The starting design was a 66-residue minibinder with three helices, and it could not be placed with confidence on its target, a DUF4828 domain-containing protein from Secundilactobacillus. All structures here were modeled, and every effect on binding is a prediction rather than a measurement.

Target sequence: MKNGQSFFRDFLPKQKHTKQSKKVSPIIFVGSWQLQLSDNARIHSLVIGPDLTVNIDHRTIPAQVESLTSDSLVLLDHYGYHITIQADNDVPVQLFDEADDVYYVISPVQDQ

Starting design, which served as the first reference: MVKTAAQMSREERERLERRSLRYFQEQLEGGEAAQRAWVASAPPPEGYDPSENESRRRYEAWLARQ

Predicted complex (target, then binder):
């Protein structure tokens, strides 16, 4: 029998932790990824280079890295807006575009 | 195509991690003032069209914050 209290109440309120690796590890963001607003929306390419440069649909975004934590990468674009990339389990999962007030889902590029 | 961390060898991961951290640290050494100056120097967005509402709105909002 499952003990719901030990999974949901004791873990979640104390936050067993969504906490990721305690070390800051920028490499988790690096790679070729896909962006979309929802499962059925148009897919955009997202490429994050080893220098944390961000390329969307084959155009490099003029931006500087403003902060980096174990689960977030925040960029400041040339107009003062932020692009925030969140990770979960050491994999990027969401991009927030402050300029347009839009959240995108990040997913791995399908296939080889 | 840029490899993800899962696609890299351990040595490649370690090398690129050090490079990424160094790049980040160097960007912070200029400080908030350098970042503000960089934003203040921004040219109008590529393809700026003052007759187009969205293009104008983004640029003018940026100007108002300077």
């Amino acid at each position: 029998m499952k003990n719901g209290q030990s999974f949901f109440r004791d873990f979640l309120p104390k936050q067993k932790h969504t906490k990721q690796s305690k070390k800051v590890s920028p490499i988790i963001f690096v790679g070729s990824w896909q962006l979309q607003l929802s499962d059925n929306a148009r897919i955009h390419s997202l490429v994050i280079g080893p220098d944390l440069t961000v390329n969307i649909d084959h155009r490099t975004i003029p931006a500087q890295v403003e902060s980096l934590t174990s689960d977030s990468l925040v960029l400041l674009d040339h107009y003062g807006y932020h692009i925030t990339i969140q990770a979960d389990n050491d994999v990027p999962v969401q991009l927030f575009d402050e300029a347009d007030d839009v959240y995108y889902v990040i997913s791995p590029v399908q296939d080889q | 195509m840029v490899k993800t961390a899962a696609q890299m060898s351990r040595e490649e991961r370690e090398r690129l991690e050090r490079r990424s951290l160094r790049y980040f640290q160097e960007q912070l050494e200029g400080g908030e003032a350098a970042q503000r100056a960089w934003v203040a120097s921004a040219p109008p967005p590529e393809g700026y069209d003052p007759s187009e509402n969205e293009s104008r709105r983004r640029y003018e909002a940026w100007l108002a914050r300077q």

## Candidate 1: A42L

A42L underperformed the reference in silico. It replaced a small alanine in a binder loop with a bulkier leucine. Neither version had a reliable pose, so no contact could be blamed.

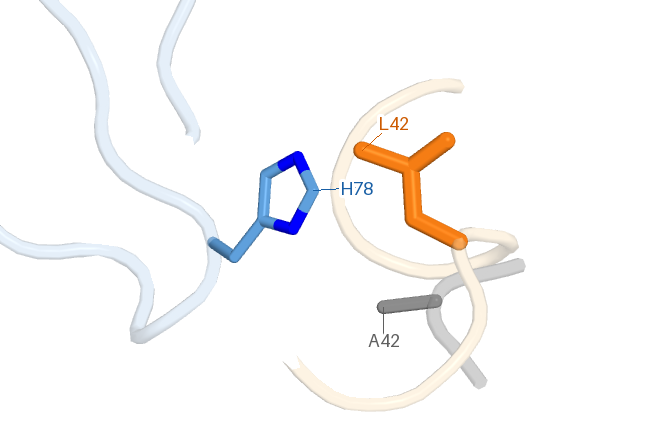
A42L near target His78, with the old binder overlaid on the new pose, the old side chain gray, the new one orange and the target blue. Only one of the repeated predictions is pictured each time, with dashes for its possible hydrogen bonds; the text counts only contacts that most of the models share.

## Candidate 2: T4F

T4F gave a predicted loss. A small polar residue in the binder's N-terminal loop became a large aromatic one, but the placement stayed too uncertain to show why this hurt.

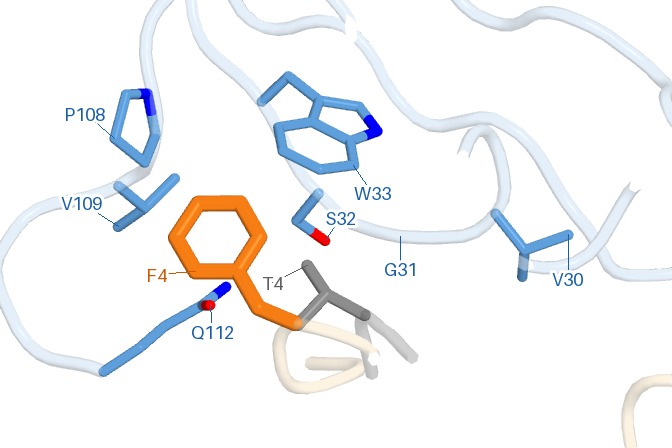
T4F with target residues including Val30, Gly31, Ser32 and Trp33.

## Candidate 3: W38F

W38F performed on a par with the reference and was not kept. Phenylalanine preserved an aromatic ring in binder helix 2 while giving up tryptophan's hydrogen-bond donor. The pose remained unresolved.

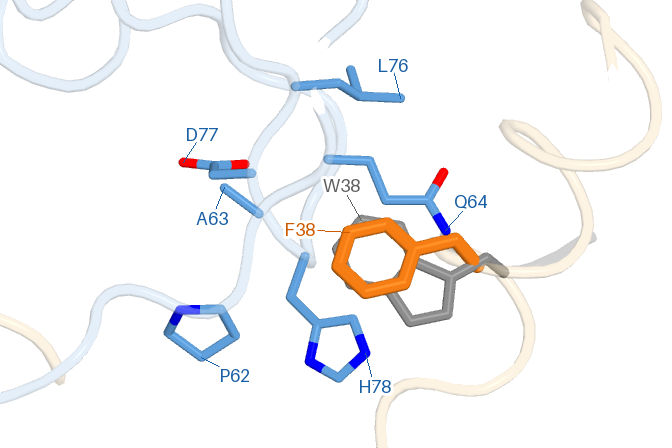
W38F with target Pro62, Ala63, Gln64, Leu76, Asp77 and His78.

## Candidate 4: W38L

W38L led to a predicted loss. No dependable contacts were available, although the contrast with phenylalanine suggested that this position needed a broad, flat ring more than hydrophobicity alone.

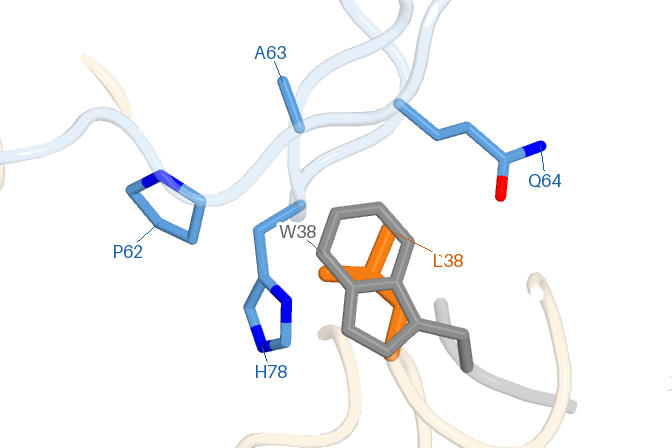
W38L near target Pro62, Ala63, Gln64 and His78, with the old binder overlaid on the new pose.

## Candidate 5: R19K

R19K left the prediction essentially unchanged, and arginine stayed. The mutation conserved a long, positively charged side chain in binder helix 1, and the binder still lacked a well-defined placement.

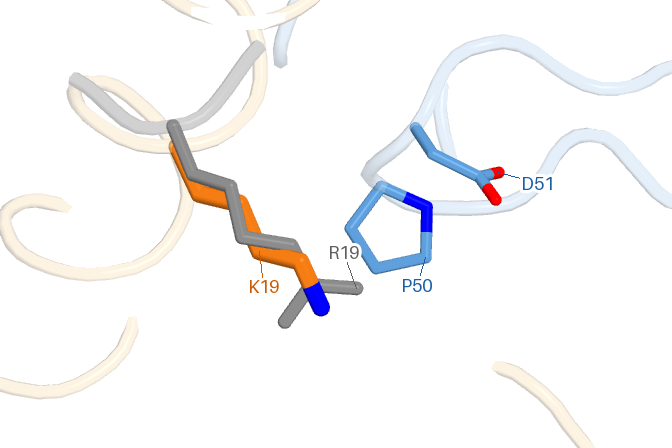
R19K with target Pro50 and Asp51.

## Candidate 6: L21P

L21P underperformed in silico. Proline lacks the backbone hydrogen-bond donor that a helix relies on, so it may have distorted binder helix 1. There was no trustworthy pose in which to check the interface.

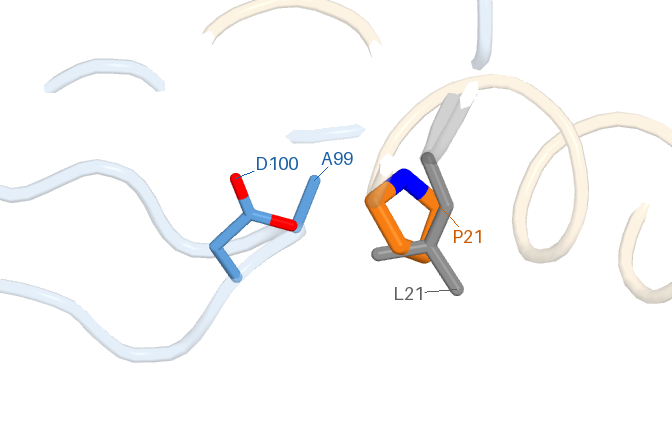
L21P near target Ala99 and Asp100, with the old binder overlaid on the new pose.

## Candidate 7: Q27G

Q27G produced a predicted loss. Glycine removed a polar side chain and probably made binder helix 1 more flexible. With both poses uncertain, the two effects could not be separated.

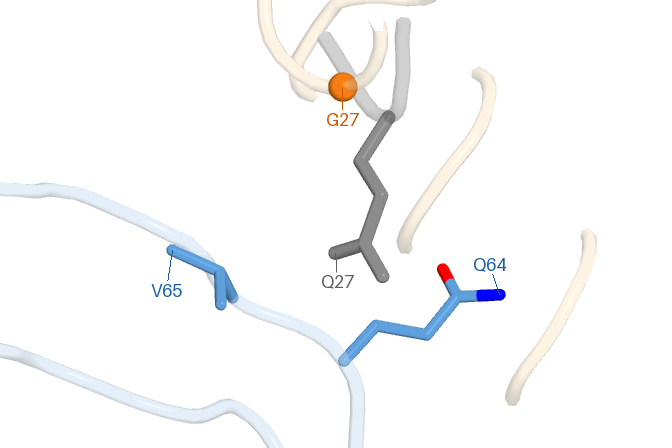
Q27G with target Gln64 and Val65.

## Candidate 8: L16V

L16V outperformed the starting design in silico and became the reference. The binder now took a confident pose, with Val16 of helix 1 resting against target Ile27, Val30 and Pro50. The shorter side chain plausibly fitted this nonpolar patch better, though leucine had offered no reliable contacts for comparison.

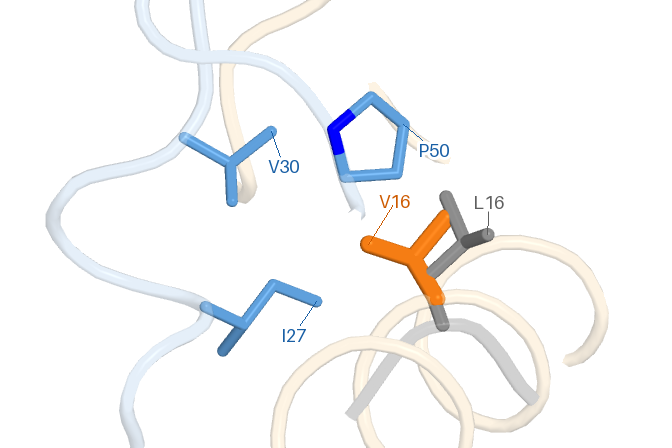
L16V with target Ile27, Val30 and Pro50.

## Candidate 9: L21R

L21R was neutral in silico and was not carried forward. In binder helix 1, Leu21 had lain against target Pro26, whereas arginine hydrogen-bonded to the backbone of target Val24. The salt bridge from binder Arg58 to target Asp100 also disappeared, so the new bond may have just offset what was given up.

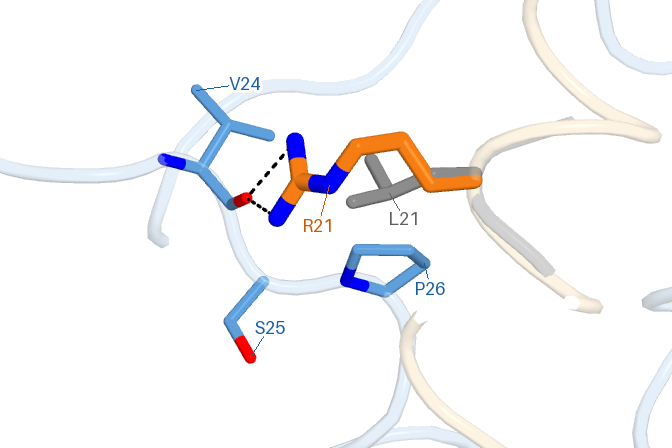
L21R with target Val24, Ser25 and Pro26.

## Candidate 10: Y23L

Y23L resulted in a predicted loss. Tyr23 had reached from binder helix 1 to target Asp51, Leu52 and Val65, and with leucine the pose became uncertain. Leucine apparently could not stand in for the ring in this background.

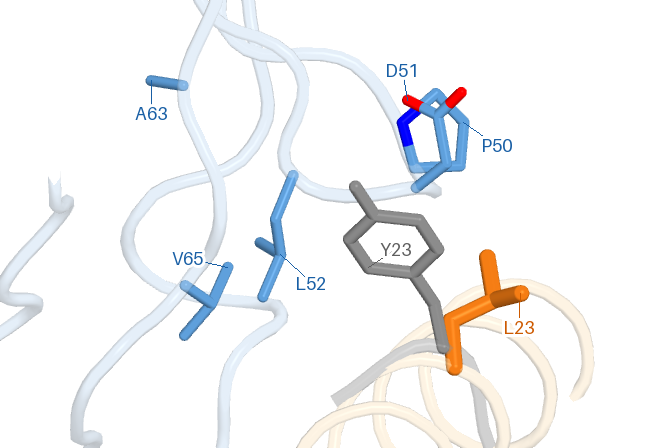
Y23L with target Pro50, Asp51, Leu52, Ala63 and Val65.

## Candidate 11: M8W

M8W underperformed the reference in silico. Met8, in a binder loop, had touched target Ile27, while the tryptophan variant could not be reliably placed. A rigid double ring may have been too bulky where a flexible chain had fitted.

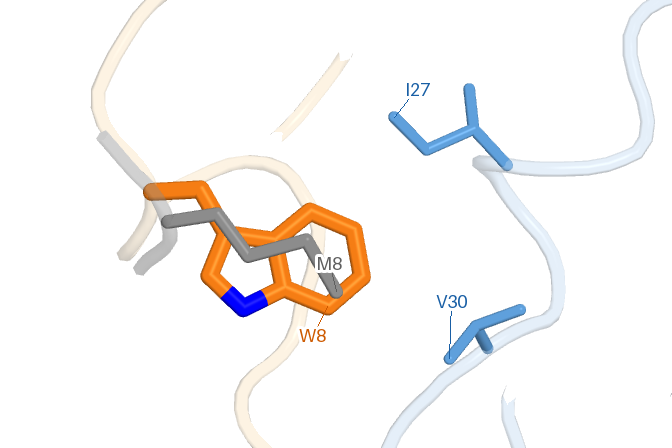
M8W with target Ile27 and Val30.

## Candidate 12: F24V

F24V brought a predicted gain and joined L16V in the reference. Phe24 of binder helix 1 had contacted target Val65, Ser67 and Leu68. Valine kept Val65 and Leu68 and traded the polar Ser67 for Pro26 and Leu52, giving it wholly nonpolar partners.

Nearby, binder Gln27 gained a hydrogen bond to the target Val65 backbone, and binder Leu28 met target Val65 and Glu66, as though removing the ring had let this end of the helix settle closer. In exchange, binder Ser20 lost its backbone hydrogen bond with target Pro50, and both it and binder Tyr23 left target Leu52.

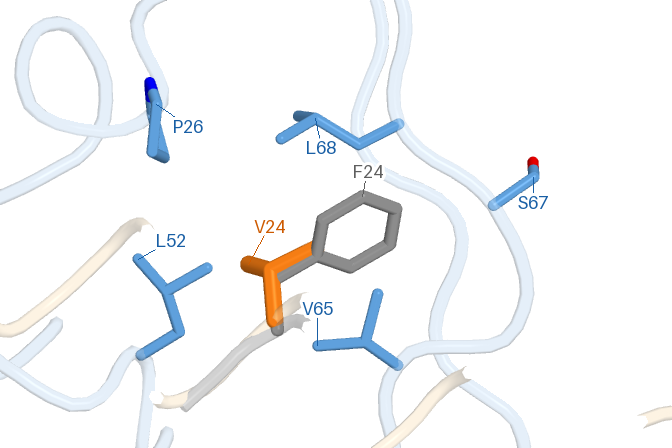
F24V with target Pro26, Leu52, Val65, Ser67 and Leu68.

## Candidate 13: W38N

W38N caused a large predicted loss. Binder Trp38 had spread across target Pro62, Ala63, Gln64, Asp77 and His78, with hydrogen bonds to His78 as well. With asparagine, no confident pose remained. A small polar group presumably could not cover that surface, in line with the preference for an aromatic ring suggested by W38F and W38L.

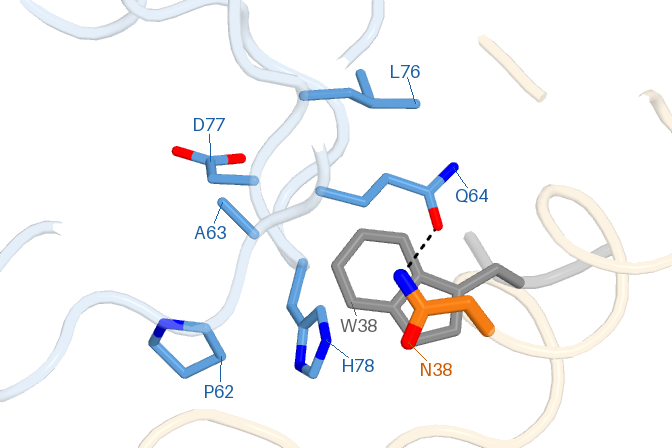
W38N with target Pro62, Ala63, Gln64, Leu76, Asp77 and His78.

## Candidate 14: Q35H

Q35H underperformed in silico. Gln35 of binder helix 2 had leaned on target Glu66 and Leu76; histidine kept Leu76 and hydrogen-bonded to target Gln64. The pose shifted, however, separating binder Val24 from target Val65 and binder Val39 from target Leu76 and Tyr79. That lost packing probably outweighed the new bond.

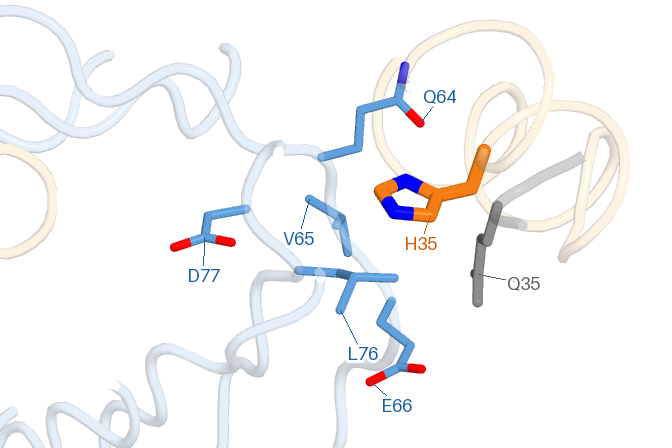
Q35H with target Gln64, Val65, Glu66, Leu76 and Asp77.

## Candidate 15: L28V

L28V registered a predicted loss. Leu28 of binder helix 1 had packed against target Val65 and Glu66, but valine only grazed these two and neighboring Ser67. The position seemed to need leucine's longer reach.

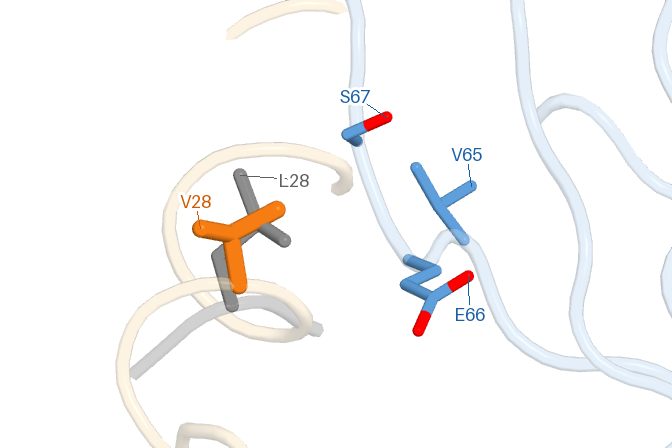
L28V with target Val65, Glu66 and Ser67.

## Candidate 16: Q35Y

Q35Y roughly matched the reference in silico, and glutamine was retained. Tyrosine exchanged target Glu66 for Asp77, kept Leu76, and hydrogen-bonded to the backbones of Asp77 and Gly80. Binder Trp38 lost its backbone hydrogen bond to target His78, and binder Val39 again left target Leu76 and Tyr79. Unlike histidine, tyrosine may have added enough to compensate.

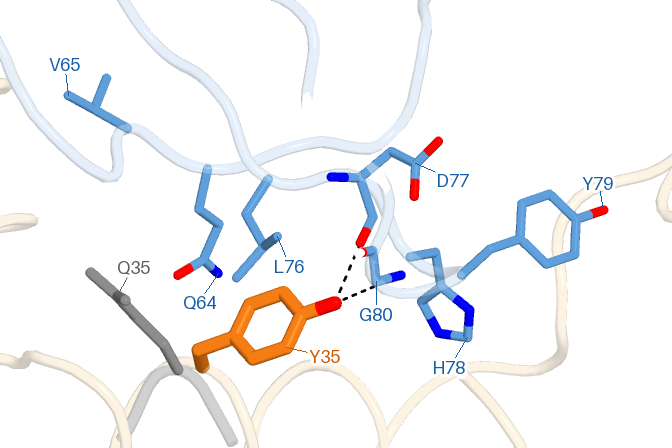
Q35Y with target residues including Leu76, Asp77, His78, Tyr79 and Gly80.

## Candidate 17: S20M

S20M made no appreciable predicted difference and was set aside. Ser20 of binder helix 1 had touched only target Pro26, to which methionine added Ile27, Val30, Pro50 and Leu52. Binder Glu17 also gained packing against target Ser25 and Pro26.

However, binder Val16 lost target Val30 and Pro50, binder Arg19 lost that same proline, and binder Glu54 approached the like-charged target Asp100. Methionine appeared largely to take over surface that its neighbors had already covered.

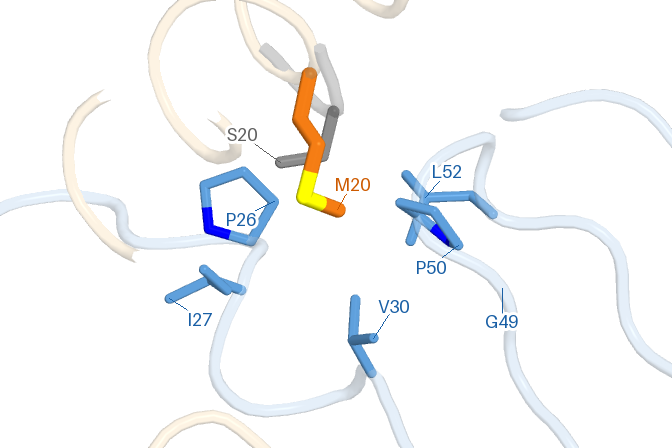
S20M with target Pro26, Ile27, Val30, Gly49, Pro50 and Leu52.

## Candidate 18: Y23V

Y23V outperformed the reference by a wide margin in silico and was adopted. Valine touched target Asp51 just as tyrosine had, so the contact changes lay elsewhere. Binder Ser20 regained its backbone-to-backbone hydrogen bond with target Pro50 and its packing against target Leu52, while binder Val24 gave up that leucine.

A compact residue may have let this part of helix 1 sit closer to the target. Leucine had underperformed here, but it is longer and was tested beside Phe24, so either shape or background could account for the difference.

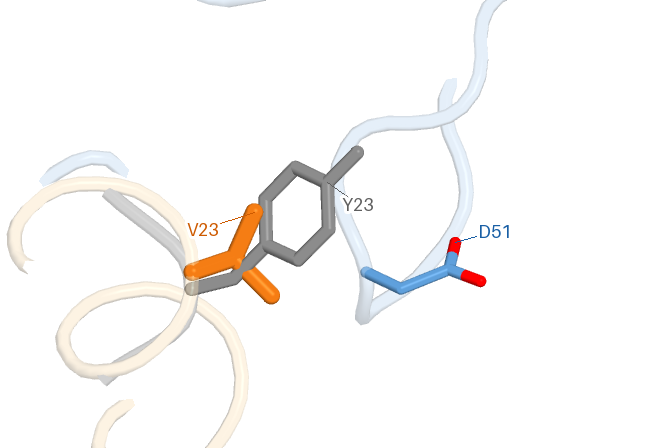
Y23V with target Asp51.

## Candidate 19: R58M

R58M came out level with the reference in silico and was not kept. Arg58 of binder helix 3 had formed a salt bridge with target Asp100, whereas methionine made no consistent contact. The bridge therefore seemed to contribute little, as is common for charge pairs exposed to water.

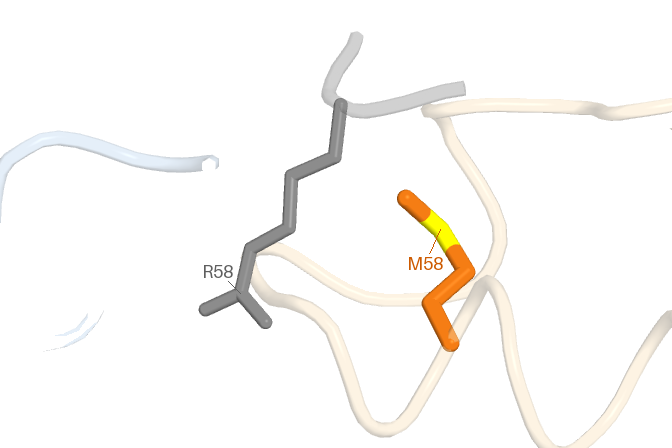
R58M, with the old binder overlaid on the new pose and no target residue near enough to be drawn.

## The resulting design

The best design overall was L16V+Y23V+F24V, which had a confidently modeled interface and a large predicted gain over the start.

Final sequence: MVKTAAQMSREERERVERRSLRVVQEQLEGGEAAQRAWVASAPPPEGYDPSENESRRRYEAWLARQ

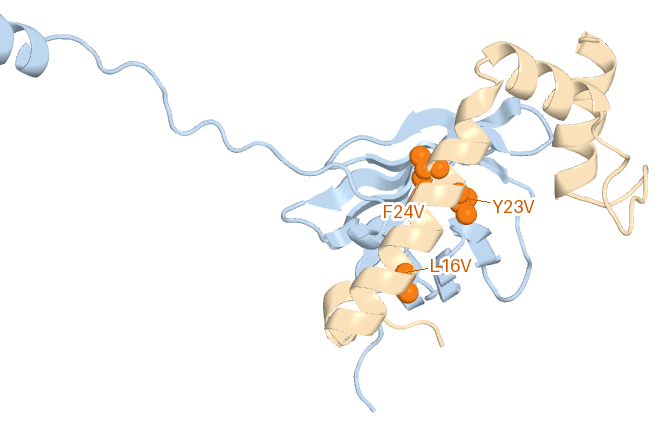
The whole final complex, with the target pale blue, the binder pale orange and the side chains changed by L16V+Y23V+F24V as orange spheres.

## What the target favors

The predictions favored compact side chains where binder helix 1 crossed a largely nonpolar target surface. Val16 covered target Ile27, Val30 and Pro50, Val23 sat against target Asp51, and Val24 met target Pro26, Val65 and Leu68, while position 28 did better with the longer leucine. Binder Ser20 and Gln27 hydrogen-bonded to the target backbone, and binder Glu17 and Arg19 formed salt bridges with target Lys23 and Asp51, respectively.

On helix 2, the models favored an aromatic residue at position 38, with tryptophan spanning target Pro62 to Gln64, Asp77 and His78. Binder Gln35 and Val39 adjoined it on target Leu76, and binder Ala42, Pro45 and Trp62 gathered around target Tyr79. At the N-terminus, binder Val2 paired its backbone with target Ser32, and binder Thr4 lay against target Trp33.

The predictions argued against the bulkier residues tried at binder loop positions 4, 8 and 42, proline at 21, leucine at 23 beside Phe24, glycine at 27, histidine at 35 and, above all, a small polar residue at 38. Extra contacts from one side chain brought no predicted gain at positions 20 and 35, where they came at the expense of neighboring residues.